A phenylalanine on a loop of the target, a dirigent protein from flowering plants, offers its aromatic ring to a 64-residue helical minibinder.

Target sequence: MAKSHHSLTIFFIFIVATTGNKHGYKKEKLSHFHLYWHDVASGKNPTSAKIVTVPSRNNSAAPFGTVFMNDNTLTEGSELSSKFIGRGQGLLASAAQNEIGLLMVMNFAFETGKYNGSTISILGRNTIFSKVREMPIVGGSELFRFARGYVQARTYKFDLLSGDATVEYDIYVMHF

Starting binder sequence: GLTPEERRAKELRILQFGQQMIQAMQDIYDREAAQGGDPDELEAAQDFMEDFAKQFEKLAAMLQ

Computed backbone of the complex, before any changes:
Amino acid sequence: MAKSHHSLTIFFIFIVATTGNKHGYKKEKLSHFHLYWHDVASGKNPTSAKIVTVPSRNNSAAPFGTVFMNDNTLTEGSELSSKFIGRGQGLLASAAQNEIGLLMVMNFAFETGKYNGSTISILGRNTIFSKVREMPIVGGSELFRFARGYVQARTYKFDLLSGDATVEYDIYVMHF
Amino acid sequence: GLTPEERRAKELRILQFGQQMIQAMQDIYDREAAQGGDPDELEAAQDFMEDFAKQFEKLAAMLQ
């Protein structure tokens, strides 16, 4: 059946493939999450706070250089009372002089389900007035170790007077 | 709380921010429409802009 040269080549390829499968190497998979992120800027128990204030020459509410700290609720549905998923924790900074664009540094920490205790880390340019804004996933922890991917954010609801916002996220994460 | 003067100043800043938001969303909408954007996504953006404009008009009326 096998010739000496061809048999050795086929045998080597088979051993390498079998050894890899035998050791159970995990393959990367693409996971999709859909959730809502709730910034409660108002009331007695806000989830965000302005921590750096810059005087505005044009009376803007969020002038260039303003920084907000966030510990925002993540839920399955659009209402804050919807099923809890975890928390979005990090910074939003007004990082554009000639438009409104935020630097987002935000960890989505899962506190429910099979990913409880795992985190997806986002560092991106958040152009909050765009219909859809895309930001990269720069890493993750635990079950998302070595993660990469992107999120797409869409403002679901914004209250001008209070500053409260609900943002819809689609998360596309490559992980093991 | 706030004095009447401080409340007025805060409300005017919110209106100015609201005007900036309306203009930014309109500029983005116009650019995407000119580039042949998806009609369903353009309609959704327009619906959001209309809701926001109603909030803005309500606040502006309160200050007149």

That ring, target Phe129, initially meets Phe17, Met21, Ala24 and Ile28 of the binder's first helix. The second helix runs past target Lys131, Thr155, Phe158, Leu160 and Leu161. All structures here are computed, and every ranking is a prediction from a modelled interface, not a measurement.

Each design is compared with the template, the best binder so far, and replaces it only by ranking higher. Substitutions are always in the binder.

## Design 1

Q: What does shortening an acidic side chain with E41D do?

A: The design ranks lower. Binder Glu41, on the second helix, forms a salt bridge with target Lys131. Aspartate keeps the charge but may lack the reach, although the variant cannot be placed reliably enough to show this.

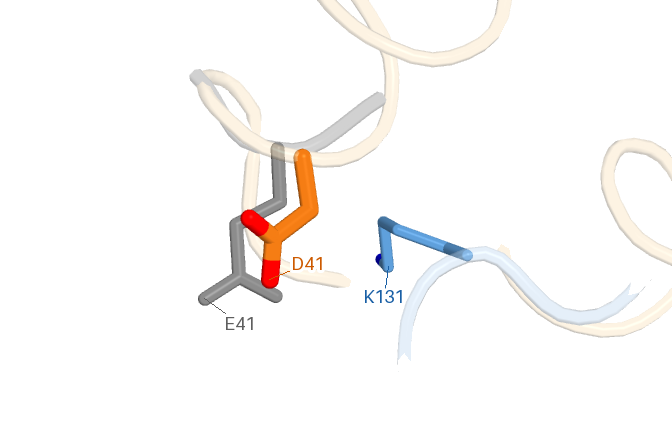
E41D laid onto the earlier pose near target Lys131, with the old side chain gray, the new one orange and the target blue. Here and below, any dashes link polar atoms that lie close in one sampled model; the text goes by what most predictions agree on, which may be fewer bonds.

## Design 2

Q: How does adding a hydroxyl with F48Y fare?

A: It ranks far higher and becomes the template. On the second helix, Phe48 touched only target Thr155. Tyrosine hydrogen-bonds to Thr155 and the backbone of target Ile128, and rests against Phe129, Ser130 and Lys131. The hydroxyl plausibly anchors the ring between strand and loop. Elsewhere, binder Arg13 gains a backbone hydrogen bond with target Ala61.

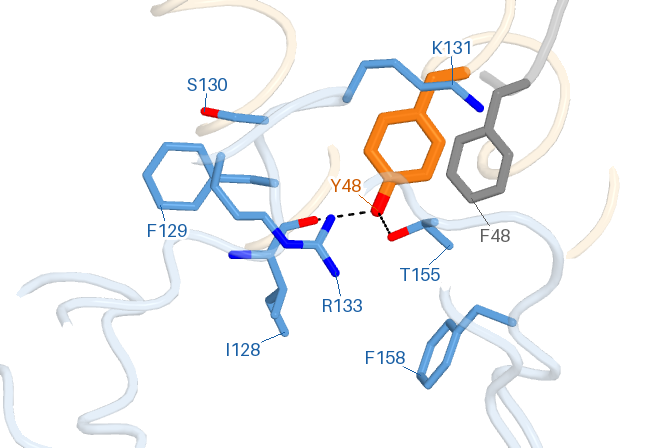
F48Y among target Ile128, Phe129, Ser130, Lys131 and Thr155.

## Design 3

Q: What follows from R13Y+Q20V+F56Y?

A: The ranking is far lower. On the first helix, Tyr13 meets target Pro63 instead of Asn59, Ser60 and Ala61. Binder Val20 still touches target Ile100 but cannot make glutamine's hydrogen bond to Ser60, while binder position 56 stays against target Leu160. Lost hydrogen bonding may be responsible, but no substitution is isolated.

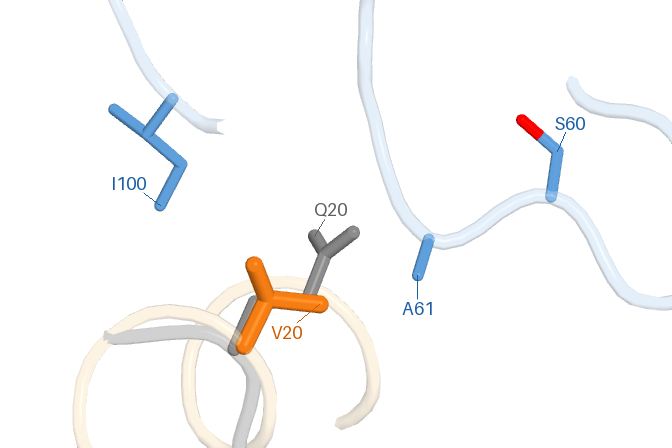
Q20V beside target Ser60, Ala61 and Ile100.

## Design 4

Q: Where does F17I+A24V+I28Q, all on the first helix, rank?

A: Far lower than the template. Binder Phe17 lay against target Ile100, Phe158 and Leu160, while binder Ala24 and Ile28 met Phe129. The variant has no dependable modelled position, so a poorer fit to this hydrophobic surface is only an inference.

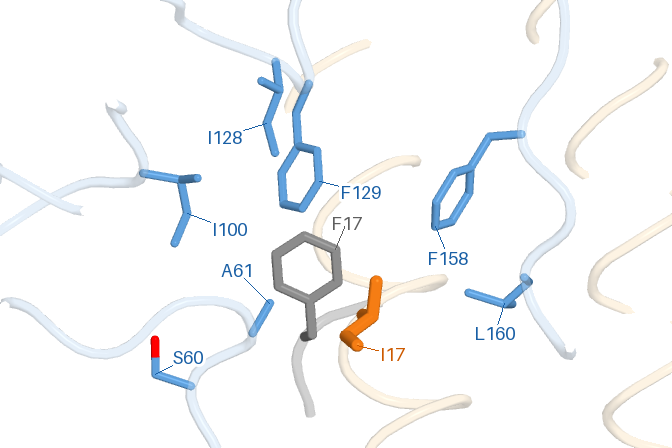
F17I with target Ile100, Phe129, Phe158 and Leu160.

## Design 5

Q: What does I28Q do alone?

A: It ranks higher and is carried forward. Glutamine keeps isoleucine's contact with target Phe129, and its amide may suit a partly exposed edge. Binder Arg13 also gains a hydrogen bond to target Asn58. The previous drop therefore probably involves F17I, A24V or both.

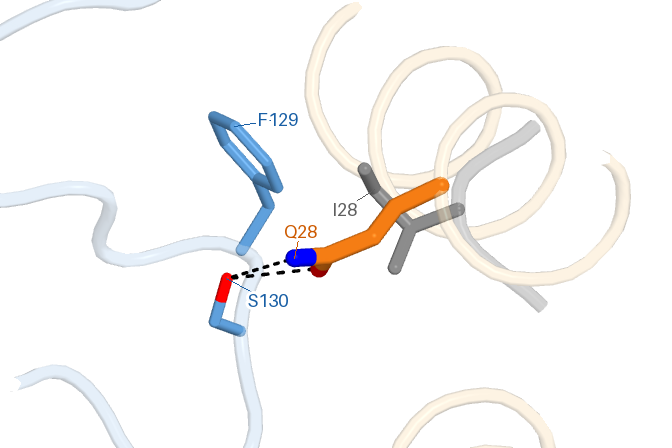
I28Q next to target Phe129 and Ser130.

## Design 6

Q: What happens when Q20N shortens an amide side chain?

A: The design ranks far lower. Binder Asn20 still touches target Ile100, but hydrogen-bonds to the Asn58 backbone instead of Ser60, and binder Arg13 loses its hold on Asn58. The shorter amide seems to fit this loop less well.

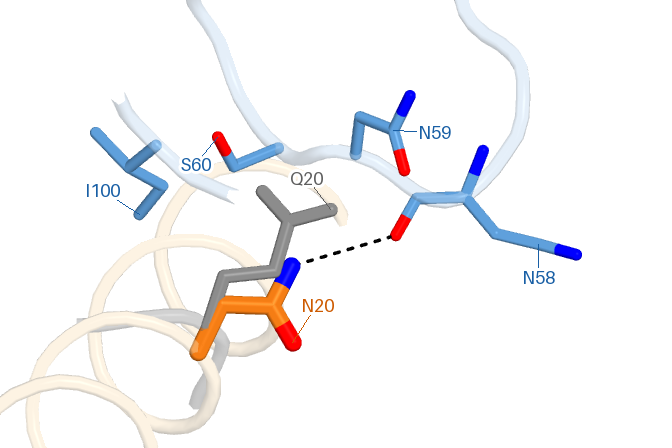
Q20N with target Asn58, Asn59, Ser60 and Ile100.

## Design 7

Q: How does M25Y, on the first helix, compare?

A: It ranks far lower. Binder Met25 leans on target Phe129, and with tyrosine no trustworthy arrangement of the complex emerges. A flexible, nonpolar chain may settle against that ring in a way a rigid phenol cannot.

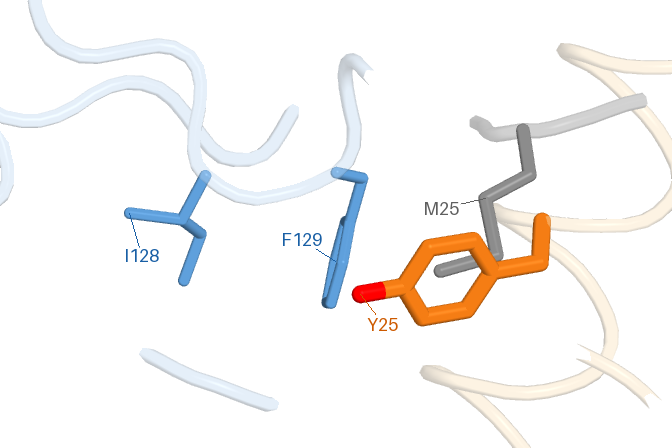
M25Y beside target Ile128 and Phe129.

## Design 8

Q: What comes of F52I+L59I on the second helix?

A: The pair ranks higher and enters the template. Binder Ile52 keeps contact with target Phe158 but gives up Leu160, while binder Ile59 meets Leu160 and Leu161 as leucine did. Binder Met21 now reaches Phe158, perhaps because removing a ring makes room. Neither substitution can be credited alone.

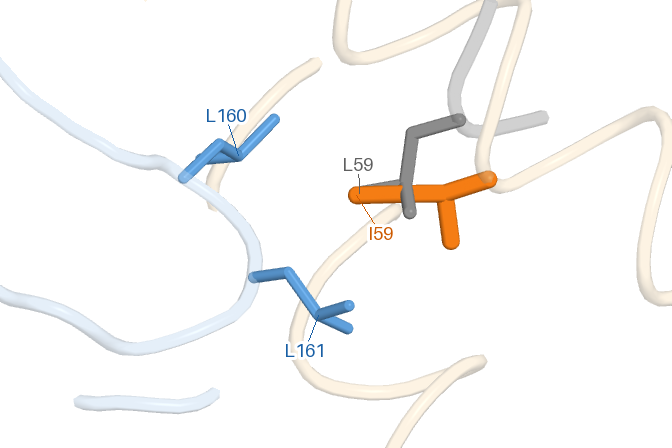
L59I against target Leu160 and Leu161.

## Design 9

Q: What is the effect of Y48M+E50A?

A: A lower ranking. Binder Met48 touches only target Thr155, losing tyrosine's hydrogen bonds and its contacts from Ile128 to Lys131. Binder position 50 has no consistent target partner before or after, so Y48M is the likelier cause, though it is not isolated.

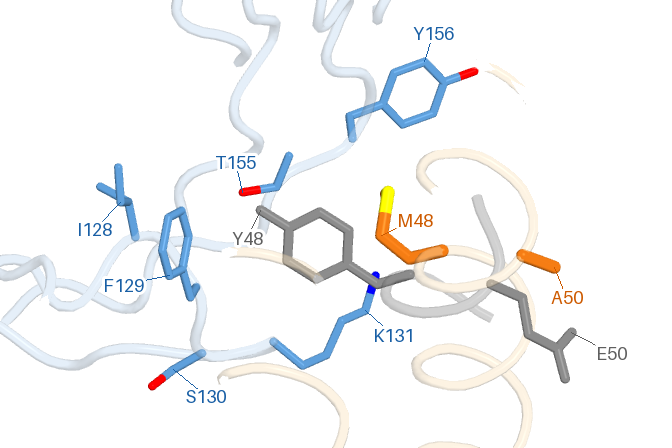
Y48M+E50A with target Ile128 to Lys131, Thr155 and Tyr156.

## Design 10

Q: How does Q20N fare on the present template?

A: It again ranks far lower. Here binder Gln20 rests on target Ile100, whereas asparagine only grazes Asn59. This template lacks the hydrogen bond to target Ser60, so shorter reach is a likelier common explanation than loss of that bond.

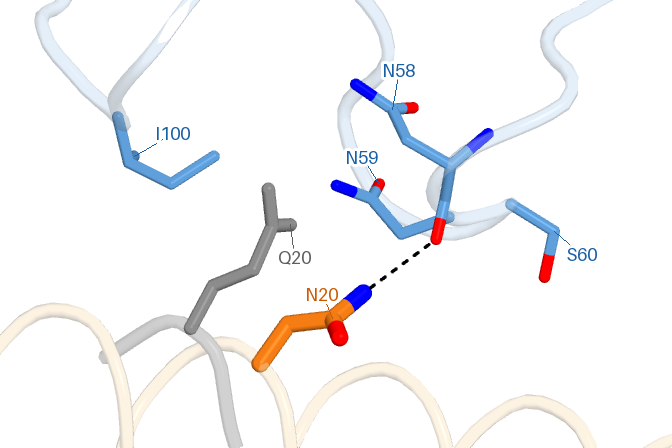
Q20N near target Asn58 to Ser60 and Ile100.

## Design 11

Q: What does swapping an amide for a ring with Q55F do?

A: The result ranks far lower. Gln55, on the binder's second helix, hydrogen-bonds to the backbone of target Phe158 and Leu160. Phenylalanine cannot do this, which may be why its modelled placement is uncertain. Even hydrophobic target residues have backbone groups that favor polar partners.

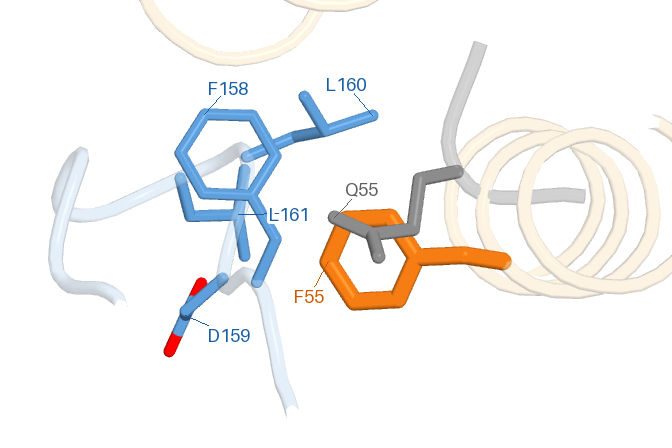
Q55F alongside target Phe158, Asp159, Leu160 and Leu161.

## Design 12

Q: Where does R13H+Q16N+A44E land?

A: Lower than the template. Binder His13 touches target Asn59 in place of Asn58, Ser60 and Ala61, and binder Asn16 keeps Asn59 but loses Ser60. Binder Glu44, like alanine, only brushes target Lys131 despite its opposite charge. The shorter side chains at 13 and 16 may cover the loop too thinly.

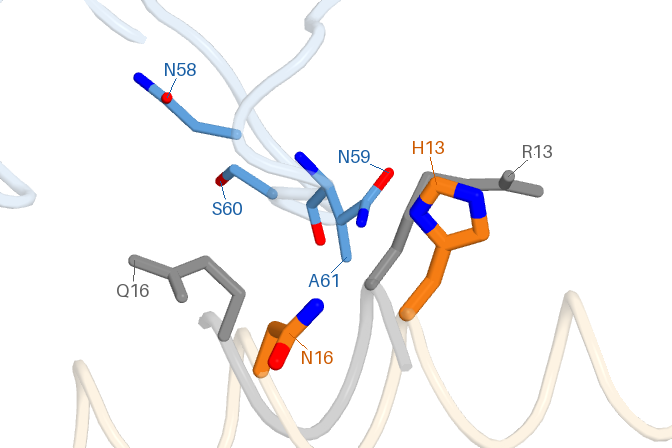
R13H+Q16N by target Asn58, Asn59, Ser60 and Ala61.

## Design 13

Q: What happens when M25R introduces a charge?

A: The design ranks far lower. Binder Arg25 leaves target Phe129 for Lys131, another positive residue. Binder Phe17 and Gln20 pick up contacts with Phe129, apparently without compensating. Together with M25Y, this suggests that position 25 favors a chain both flexible and nonpolar.

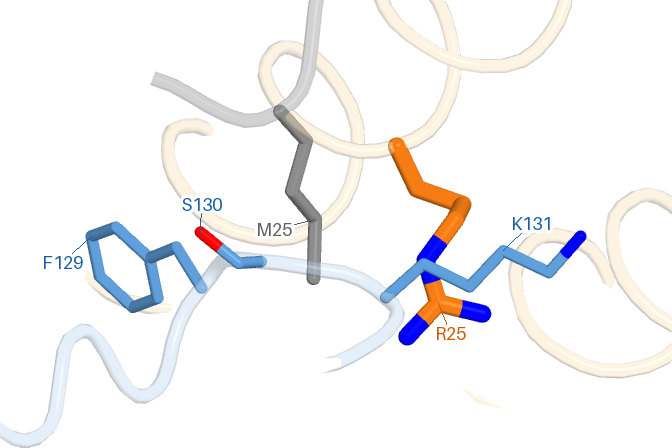
M25R with target Phe129, Ser130 and Lys131.

## Design 14

Q: How does R13K+I52R compare?

A: It comes out far lower. Binder Lys13 lacks arginine's backbone hydrogen bond with target Ala61. Binder Arg52 bonds to the backbone of target Thr155, but both it and binder Met21 lose Phe158. The new polar contact may be a poor trade for hydrophobic packing, though either substitution could contribute.

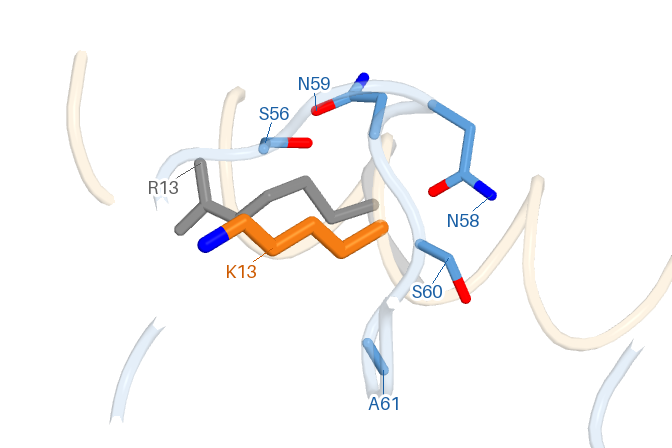
R13K near target Asn58, Asn59, Ser60 and Ala61.

## Design 15

Q: What follows from E11L+A45L+Y48F?

A: This design ranks higher and becomes the template. Binder Ala45 scarcely reached target Lys131, whereas Leu45 sits against Phe129. Binder Phe48 gives up tyrosine's hydrogen bonds but meets target Phe129, Thr155 and Phe158, and binder position 11 still only skims Leu161. Binder Gln20 gains target Asn59, Ser60 and Ala61 as Arg13 lets go of that loop. Added hydrophobic packing may offset the lost hydroxyl, but this does not show that Y48F helps alone.

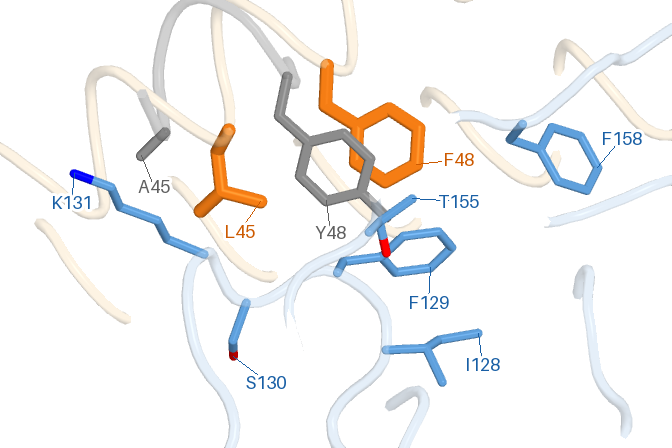
Y48F+A45L among target Phe129, Lys131, Thr155 and Phe158.

## Design 16

Q: What is the effect of F17L+L45W?

A: The ranking is lower. Binder Leu17 trades target Phe158 and Leu160 for Ile100 and Phe129, while binder Trp45 meets Ser130 and Lys131 instead of Phe129. The binder shifts, and its Arg13 replaces Gln20 along target Asn59 to Ala61. Either the missing ring at 17 or the added bulk at 45 could drive the movement.

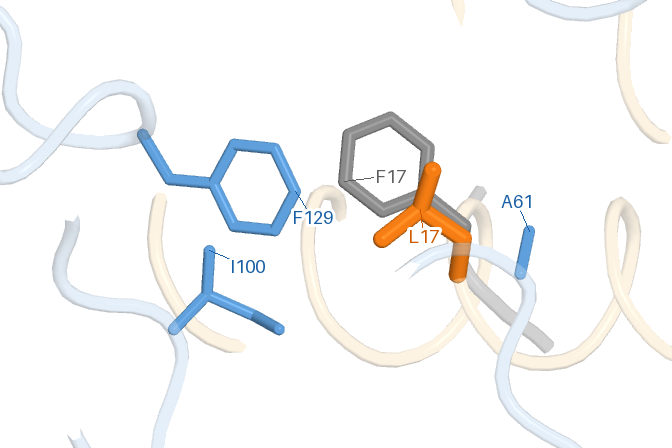
F17L with target Ala61, Ile100 and Phe129, the old binder laid onto the new pose.

## What the predictions favor

Design 15 is the best overall and ranks far higher than the start, with a confidently predicted interface. It carries E11L+I28Q+A45L+F52I+L59I, with position 48 back at phenylalanine.

Final binder sequence: GLTPEERRAKLLRILQFGQQMIQAMQDQYDREAAQGGDPDELEALQDFMEDIAKQFEKIAAMLQ

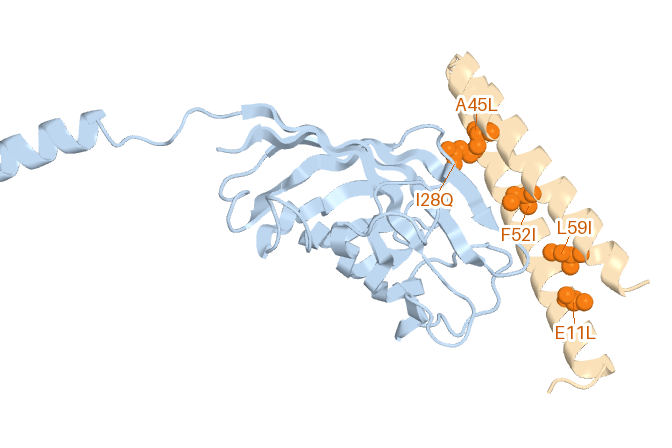
The final complex, target pale blue and binder pale orange, with side chains that differ from the start as orange spheres.

The predictions favor a mostly hydrophobic cradle for target Phe129, built from binder Met21, Ala24, Met25, Leu45 and an aromatic ring at 48. Tyrosine outranks phenylalanine there as a single substitution, but the best design pairs phenylalanine with Leu45. Binder Ile14, Phe17 and Ile59 extend the nonpolar surface over target Phe158, Leu160 and Leu161.

Around this core, the models favor polar side chains with enough reach. Binder Gln20 hydrogen-bonds to the target backbone at Asn59, Glu41 does so at Lys131, and Gln55 at Phe158 and Leu160. Binder Gln28 bonds to target Ser130, and binder Arg31 forms a salt bridge with target Glu99.

The clearest binder changes to avoid, by these predictions, are shortening Gln20 or Glu41, putting tyrosine or arginine at 25, and replacing Gln55 with phenylalanine. Smaller aliphatic residues at 17, tryptophan at 45, methionine at 48, arginine at 52 and replacements for Arg13 also look unfavorable, though each appears only alongside other substitutions.